Student: A tyrosine sits on a helix at this site, near a short loop of mostly small and acidic residues. The target is an ArsR family transcriptional regulator from Pseudomonadota, with this sequence: MNNVIENPTLMANAEALRQNARDASQMLKAMSHPDRLMLLCQLADGAERSVSELEELTDLHQPSLSQQIGVLRREGLIEGRRDGKHMFYRVADARALAILQTLYEQFCGAP

The starting nanobody is: EVQLVESGGGLVQPGGSLRLSCAASGFTFSLHYMGWFRQAPGQEREFVALISPDGGSTDYEDSAKGRFTISRDNAKNTVYLQMNSLKPEDTGVYFCAAGYLRTRNAGGRGYWGQGTQVTVSS

Structure prediction before any mutation:
């Protein structure tokens, strides 16, 4: 006749699972926007790219391009490096790369 | 400035061997998959070999298996391709390439060298 309070391991596991689902959902929401996913795909080839290169590669234009880069940067999925007057971006989250790897395998064929 | 500089190409007779090197600079070499691709005149670039960032996993196109060995030295920022039992069909320009993803696709490589010529001919 014990209630859930007397089994704290089950409650802790359920709470940890729920928190993990929230964290994963937040990352997936940041990645799932078509423009942001395209930006991540263009950085997944391992080259750092400037804003002008990303504009050319994705056909996204200002101010939308800067807004989408801003979301990815605030969510920690990409990071910037200044080189003179130009900003260069790269993927900054290993989990995001692992997700991109899986998406590539499922939609673009095997490695 | 990012650079990938291939060397070690040349003219060799069928059955011979060559060792290609690719010296990398301007990026964090140890974080990238490194690959070799070849291109014959009038053909698309073809996958040859791929090696993981830590060197622990490799992949080869079918005709290279058993004849070619890809390796890397992260302390020297260099990737190698040992090519044995060379055939006329191996003739082409060999390119070194870098990317984050494990893929045979050239489109997954963001950094490329300018290539080194390998010619297998009697």
């Amino acid at each position: 006749m014990n209630n859930v309070i007397e089994n704290p391991t089950l409650m802790a596991n359920a709470e940890a699972l729920r928190q993990n689902a929230r964290d994963a959902s937040q990352m997936l929401k940041a990645m799932s926007h078509p423009d942001r996913l395209m930006l991540l795909c263009q950085l997944a080839d391992g080259a750092e790219r400037s804003v002008s290169e990303l504009e050319e590669l994705t056909d996204l234009h200002q101010p939308s391009l800067s807004q989408q880069i801003g979301v990815l940067r605030r969510e920690g999925l990409i990071e910037g490096r200044r080189d003179g007057k130009h900003m260069f971006y790269r993927v900054a989250d290993a989990r995001a790369l692992a997700i991109l790897q899986t998406l590539y395998e499922q939609f673009c064929g095997a490695p | 400035e990012v650079q990938l500089v291939e060397s070690g190409g040349g003219l060799v007779q069928p059955g011979g061997s060559l060792r290609l090197s690719c010296a990398a600079s301007g990026f964090t070499f140890s974080l990238h998959y490194m690959g070799w691709f070849r291109q014959a005149p009038g053909q698309e670039r073809e996958f040859v070999a791929l090696i993981s960032p830590d060197g622990g996993s490799t992949d080869y196109e079918d005709s290279a298996k058993g004849r070619f060995t890809i390796s890397r030295d992260n302390a020297k920022n260099t990737v190698y391709l040992q090519m044995n039992s060379l055939k006329p069909e191996d003739t082409g320009v060999y390119f070194c390439a870098a990317g984050y993803l494990r893929t045979r696709n050239a489109g997954g490589r963001g950094y490329w060298g300018q290539g080194t010529q390998v010619t297998v001919s009697s």

How do they meet?

Tutor: Every structure and binding effect here is a computed prediction, not an experimental finding. Numbering runs sequentially along each chain, with no antibody scheme. That tyrosine is the target's Y104, and its loop runs from D45 to R49, just after A44. The nanobody's CDR3 spans both, while H32 in CDR1 hydrogen-bonds to the backbone of target G46.

Student: The first candidate carries L101V in the binder's CDR3. The leucine rests against target A44, Q101 and Y104. How does valine do?

Tutor: It is predicted to bind far worse than the start, with no reliable bound arrangement. Valine is shorter and branches next to the backbone, so it probably cannot fill the space between those helical residues.

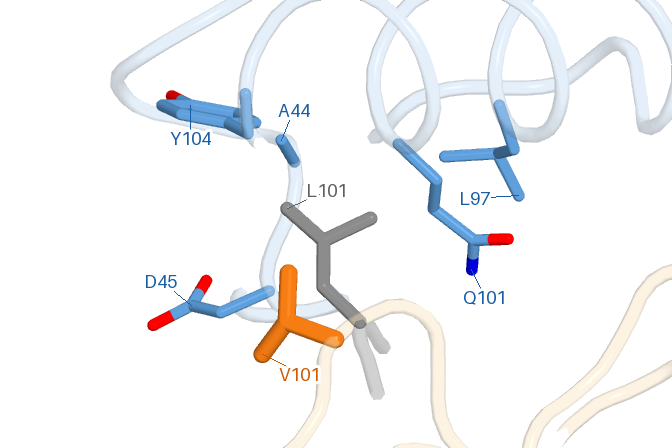
L101V is shown with the old side chain in gray, the new one in orange, and target residues including A44, Q101 and Y104 in blue. In every panel, a dashed line is a polar contact in that particular model; the discussion ignores those that don't recur across predictions.

Student: What about N105M? This CDR3 asparagine only grazes target Y104.

Tutor: That candidate is a far poorer predicted binder, and its placement is uncertain. So faint a contact doesn't explain the loss, though the asparagine may help shape the loop.

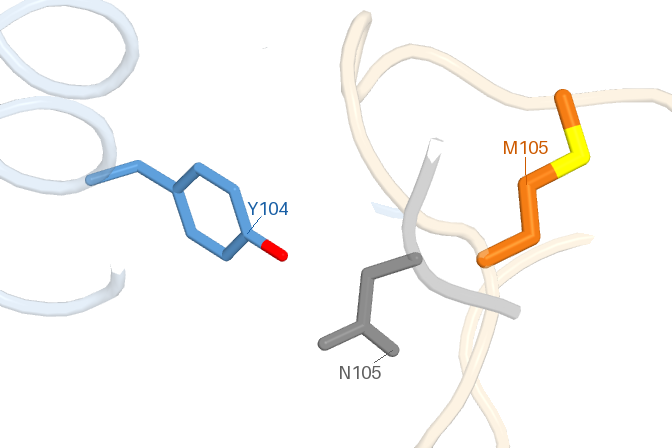
N105M is overlaid on the earlier design's pose beside target Y104.

Student: G108L adds a side chain where CDR3 just brushes target D45. What happens?

Tutor: The candidate is predicted to bind better and becomes the incumbent, the design that further edits build on. L108 lies against target Y104, probably covering aromatic surface that glycine leaves exposed.

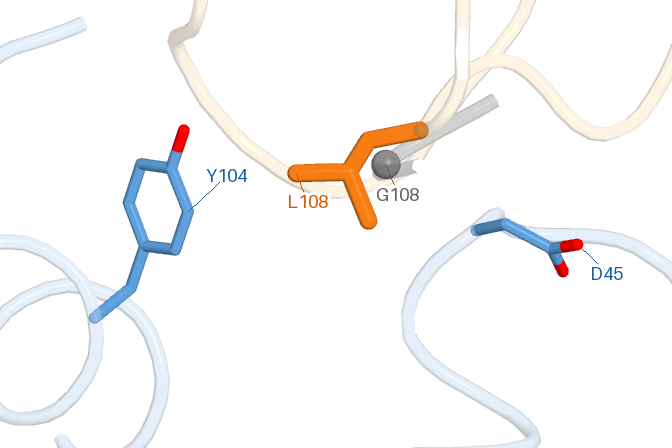
G108L appears with target D45 and Y104.

Student: Binder Y100 makes a backbone hydrogen bond with target A44 and nestles against A44, G46, V91 and L97. How does Y100W fare?

Tutor: We expect a much weaker binder than the incumbent, and no convincing complex emerges. Tryptophan's double ring may be too broad for the space that tyrosine occupies.

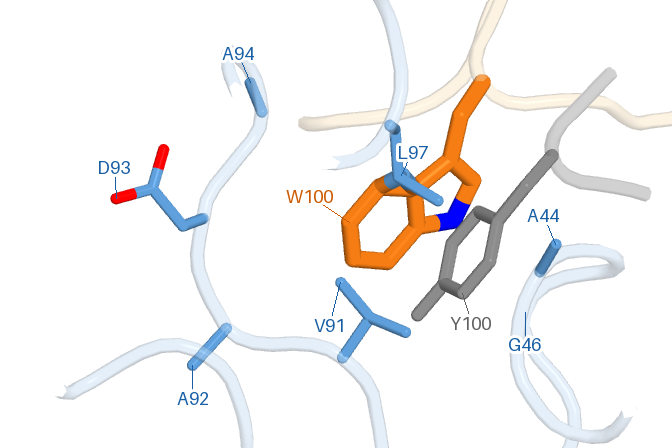
Y100W is shown among target residues including A44, G46, V91 and L97.

Student: And T103Y? The CDR3 threonine touches target Y104 and hydrogen-bonds to it.

Tutor: Predicted binding is far worse, with no dependable pose. Tyrosine keeps a hydroxyl but holds it much farther out, which likely spoils a close polar fit.

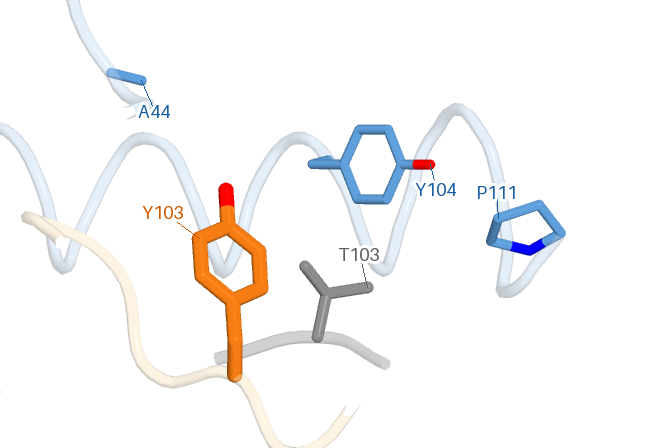
T103Y is drawn with target A44, Y104 and P111.

Student: Binder G110 and target D45 are hydrogen-bonded backbone to backbone. What does G110E do?

Tutor: It gives a far poorer predicted binder that finds no settled position. A side chain may obstruct the close approach of the backbones, and this one also brings negative charge toward an aspartate.

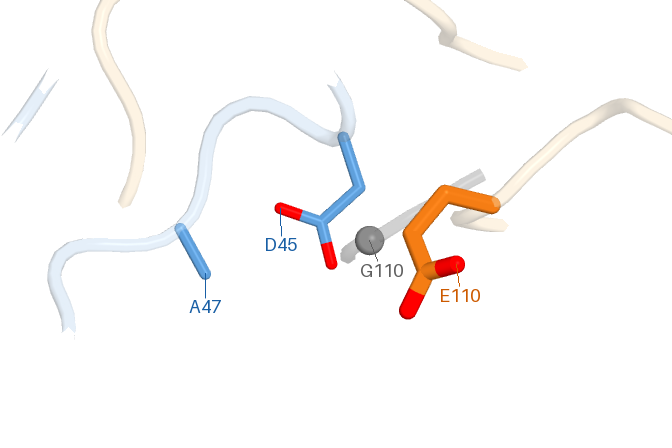
G110E is seen near target D45 and A47.

Student: R104W changes the CDR3 arginine that leans on target P111. How does it compare?

Tutor: This candidate is expected to be a much weaker binder, and its docking is unclear. Aromatic rings often stack well on proline, so that contact alone doesn't explain it. The rigid bulk or the lost charge may matter.

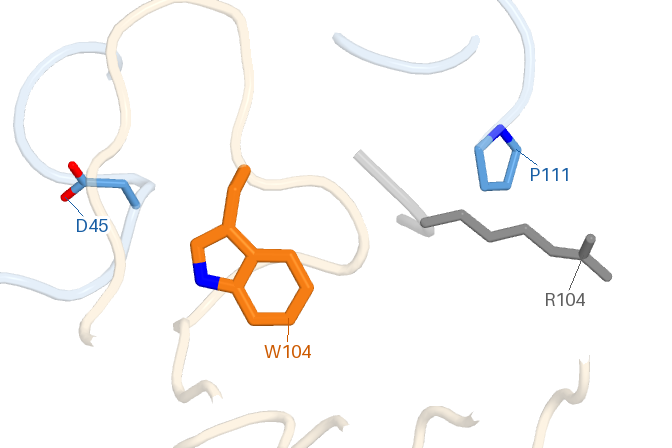
R104W is laid onto the earlier design's pose, with target D45 and P111.

Student: Back at binder T103, with its hydrogen bond to target Y104, what about T103M?

Tutor: It is predicted to bind far worse, without a trustworthy pose. Methionine is flexible, but it is longer and has no hydroxyl, so it presumably forfeits that bond.

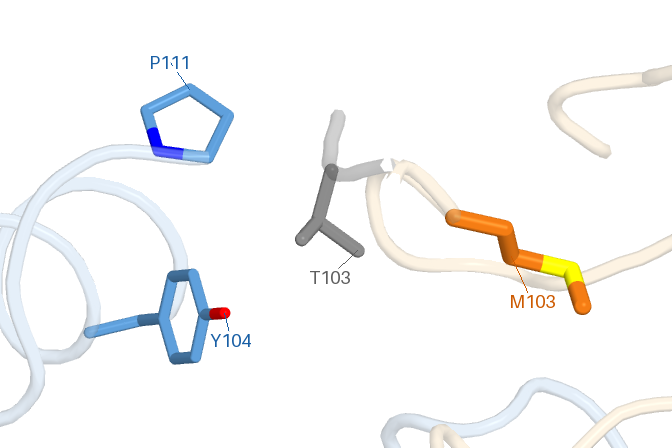
T103M is superimposed on the earlier design's pose near target Y104 and P111.

Student: And T103F, replacing the same threonine against target Y104 with a plain ring?

Tutor: Again we get a far poorer predicted binder with no clear placement. Tyrosine, methionine and phenylalanine are all larger than threonine, which suggests that this position needs a compact residue, perhaps with a hydroxyl near the backbone.

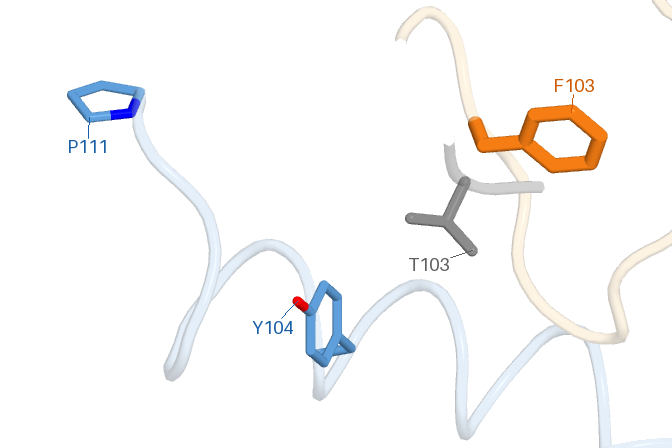
T103F appears beside target Y104 and P111.

Student: Binder Y111 lies over target G46 and A47 and hydrogen-bonds to the backbone of E48. What comes of Y111I?

Tutor: It is predicted to bind about as well, and the incumbent keeps its tyrosine. Isoleucine retains only the contact with G46, so the ring and its hydrogen bond seem to add little.

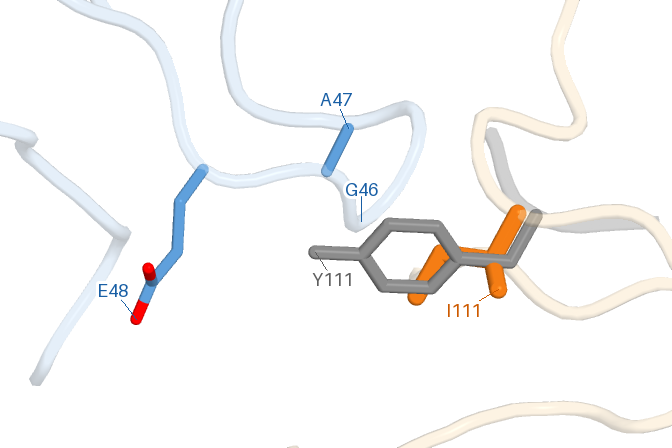
Y111I is shown with target G46, A47 and E48.

Student: L108M alters the binder leucine that now sits against target Y104. What is the result?

Tutor: This is a better predicted binder, and the new incumbent. M108 keeps Y104 and also reaches target A44 and D45, while binder N105 gains a hydrogen bond to Y104. The unbranched, flexible chain probably fits between the tyrosine and the loop more easily than leucine does.

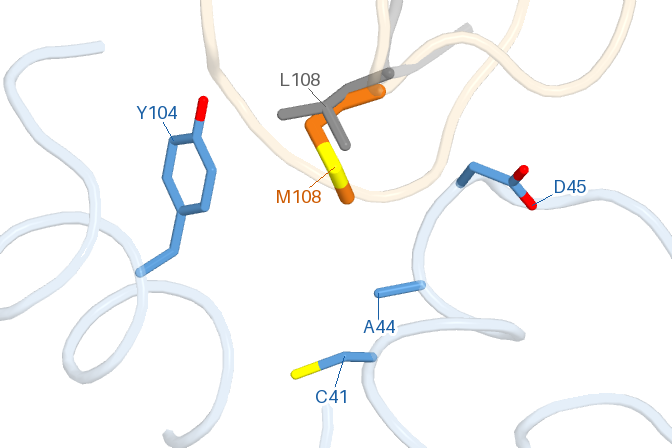
L108M is drawn among target C41, A44, D45 and Y104.

Student: Binder L101 still contacts target A44, Q101 and Y104. How does L101H do?

Tutor: A much weaker binder is expected, with no well-defined complex. A flat, polar ring likely suits this space poorly. Taken with valine, it suggests that both leucine's reach and its nonpolar character matter.

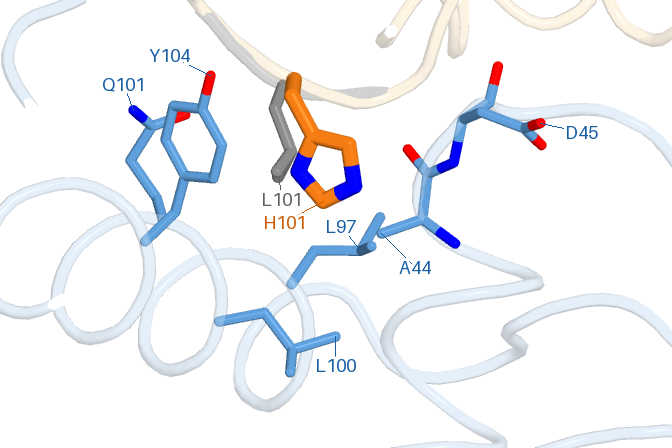
L101H is overlaid on the earlier design's pose amid target residues including A44, Q101 and Y104.

Student: What about Y100D? In the incumbent, that tyrosine touches target A44, G46 and L97 and has its backbone bond to A44.

Tutor: The candidate is predicted to bind far worse and cannot be placed reliably. Aspartate removes the ring and would put a charge against a largely nonpolar patch, where shedding water is probably costly.

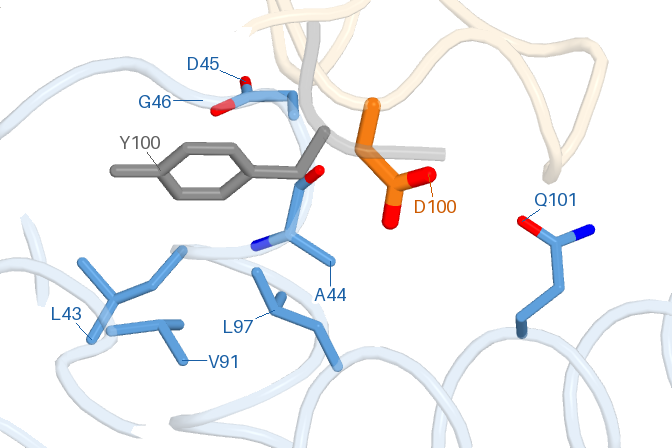
Y100D is set onto the earlier design's pose, with target residues including A44, G46 and L97.

Student: M108N swaps out the binder methionine spanning target A44, D45 and Y104. Where does it stand?

Tutor: It is a poorer predicted binder, so methionine stays. N108 touches Y104 and even hydrogen-bonds to it, but loses A44 and D45. The new bond apparently doesn't make up for the shorter reach.

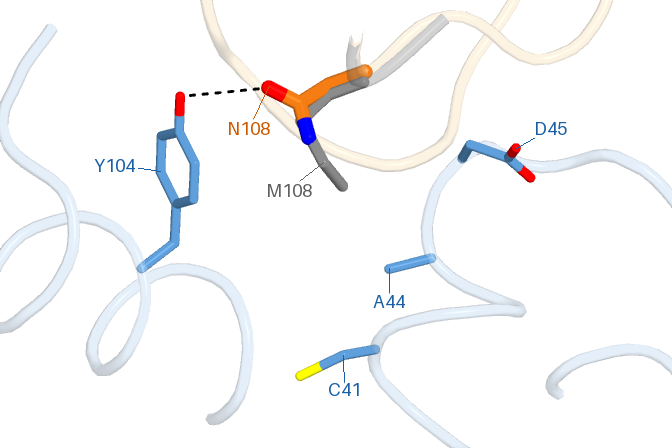
M108N appears with target C41, A44, D45 and Y104.

Student: G99, early in CDR3, has only glancing contact with target D45 and G46. What does G99L give?

Tutor: It gives a far poorer predicted binder, whose position is unresolved. Light contact need not mean spare room, and leucine may crowd the target loop or distort CDR3.

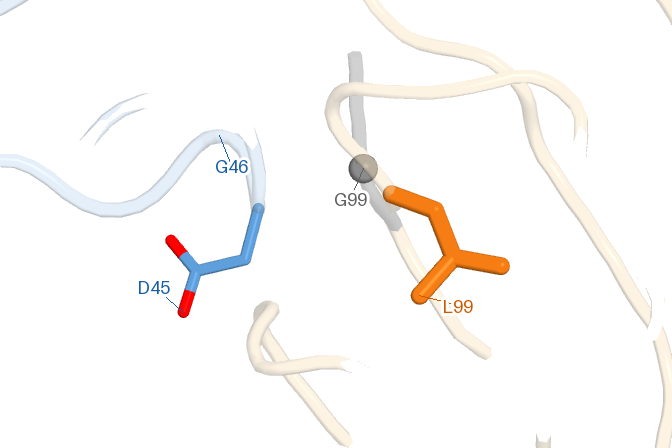
G99L is superimposed on the earlier design's pose by target D45 and G46.

Student: And G99N, a polar replacement for that same glycine beside target D45 and G46?

Tutor: That too is predicted to bind far worse, with no credible pose. Since polar and nonpolar side chains both fare badly, glycine's small size or backbone freedom is the likely requirement.

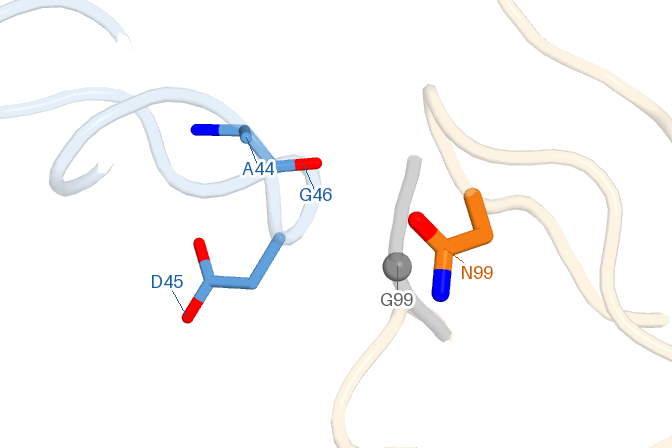
G99N is shown near target A44, D45 and G46.

Student: L31D is in CDR1, where the leucine has no consistent contact with the target. What happens there?

Tutor: The candidate is expected to be a stronger binder and takes over as the incumbent. D31 makes no lasting contact either, so the contacts don't explain the gain. Longer-range electrostatics is one possibility.

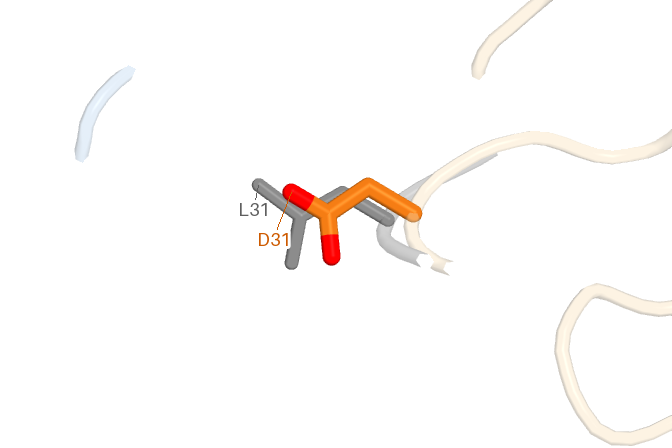
L31D is shown alone, with no target residue close enough to draw.

Student: How about Y100M? The binder's tyrosine currently meets target A44, G46, V91 and L97, with its backbone bonded to A44.

Tutor: It is predicted to bind worse, so the incumbent stands. M100 keeps the backbone bond and touches G46 and L97, but no longer packs against A44 or V91. Binder D31 gains a salt bridge to target R90, which doesn't offset the loss. Methionine probably covers this patch less fully than the ring.

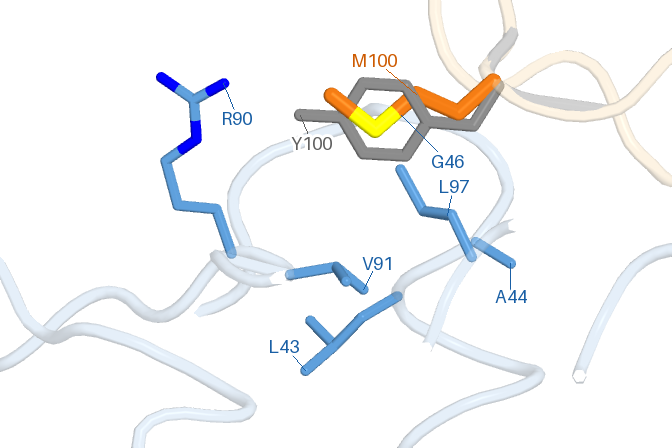
Y100M is drawn with target residues including A44, G46, R90, V91 and L97.

Student: Which design is best overall?

Tutor: The one carrying L31D and G108M, the latter reached by way of leucine. It is a far better predicted binder than the start, with a confidently modelled interface. Its sequence is: EVQLVESGGGLVQPGGSLRLSCAASGFTFSDHYMGWFRQAPGQEREFVALISPDGGSTDYEDSAKGRFTISRDNAKNTVYLQMNSLKPEDTGVYFCAAGYLRTRNAGMRGYWGQGTQVTVSS

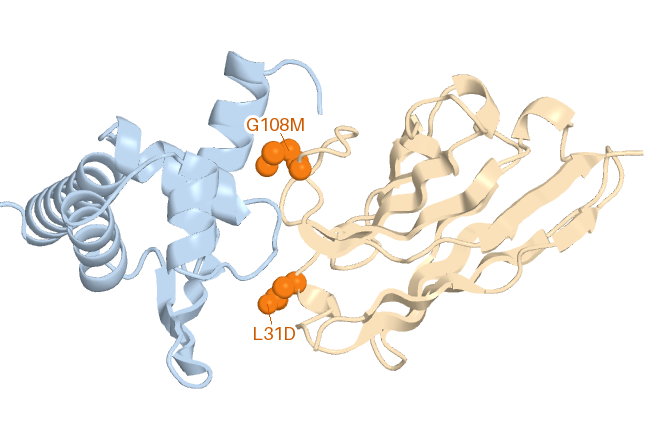
The whole final complex shows the target in pale blue and the binder in pale orange, with the side chains changed by L31D and G108M as orange spheres.

Student: So what does this target want from a binder?

Tutor: The predictions favor a closely fitted CDR3 around target A44 and Y104. On the binder, that means tyrosine at 100 to cover the patch extending to target V91 and L97, leucine at 101 against the helices, and a long, flexible nonpolar chain at 108, where methionine does best of those tried. Small polar residues, T103 and N105, supply hydrogen bonds to target Y104. Nearby, binder R104 rests on target P111, and binder R102, which no edit probes, forms a salt bridge with target E105.

Along the target loop, they favor close backbone contact, with glycine at binder positions 99 and 110, and binder H32 bonded to target G46. Binder position 111 accepts isoleucine as well as tyrosine, and position 31 prefers aspartate to leucine for unclear reasons.

They argue against adding side chains at those glycines, enlarging binder T103, shortening L101 or making it polar, and trading Y100 for something broader, slimmer or charged. Tryptophan at binder 104 and methionine at 105 are also best avoided.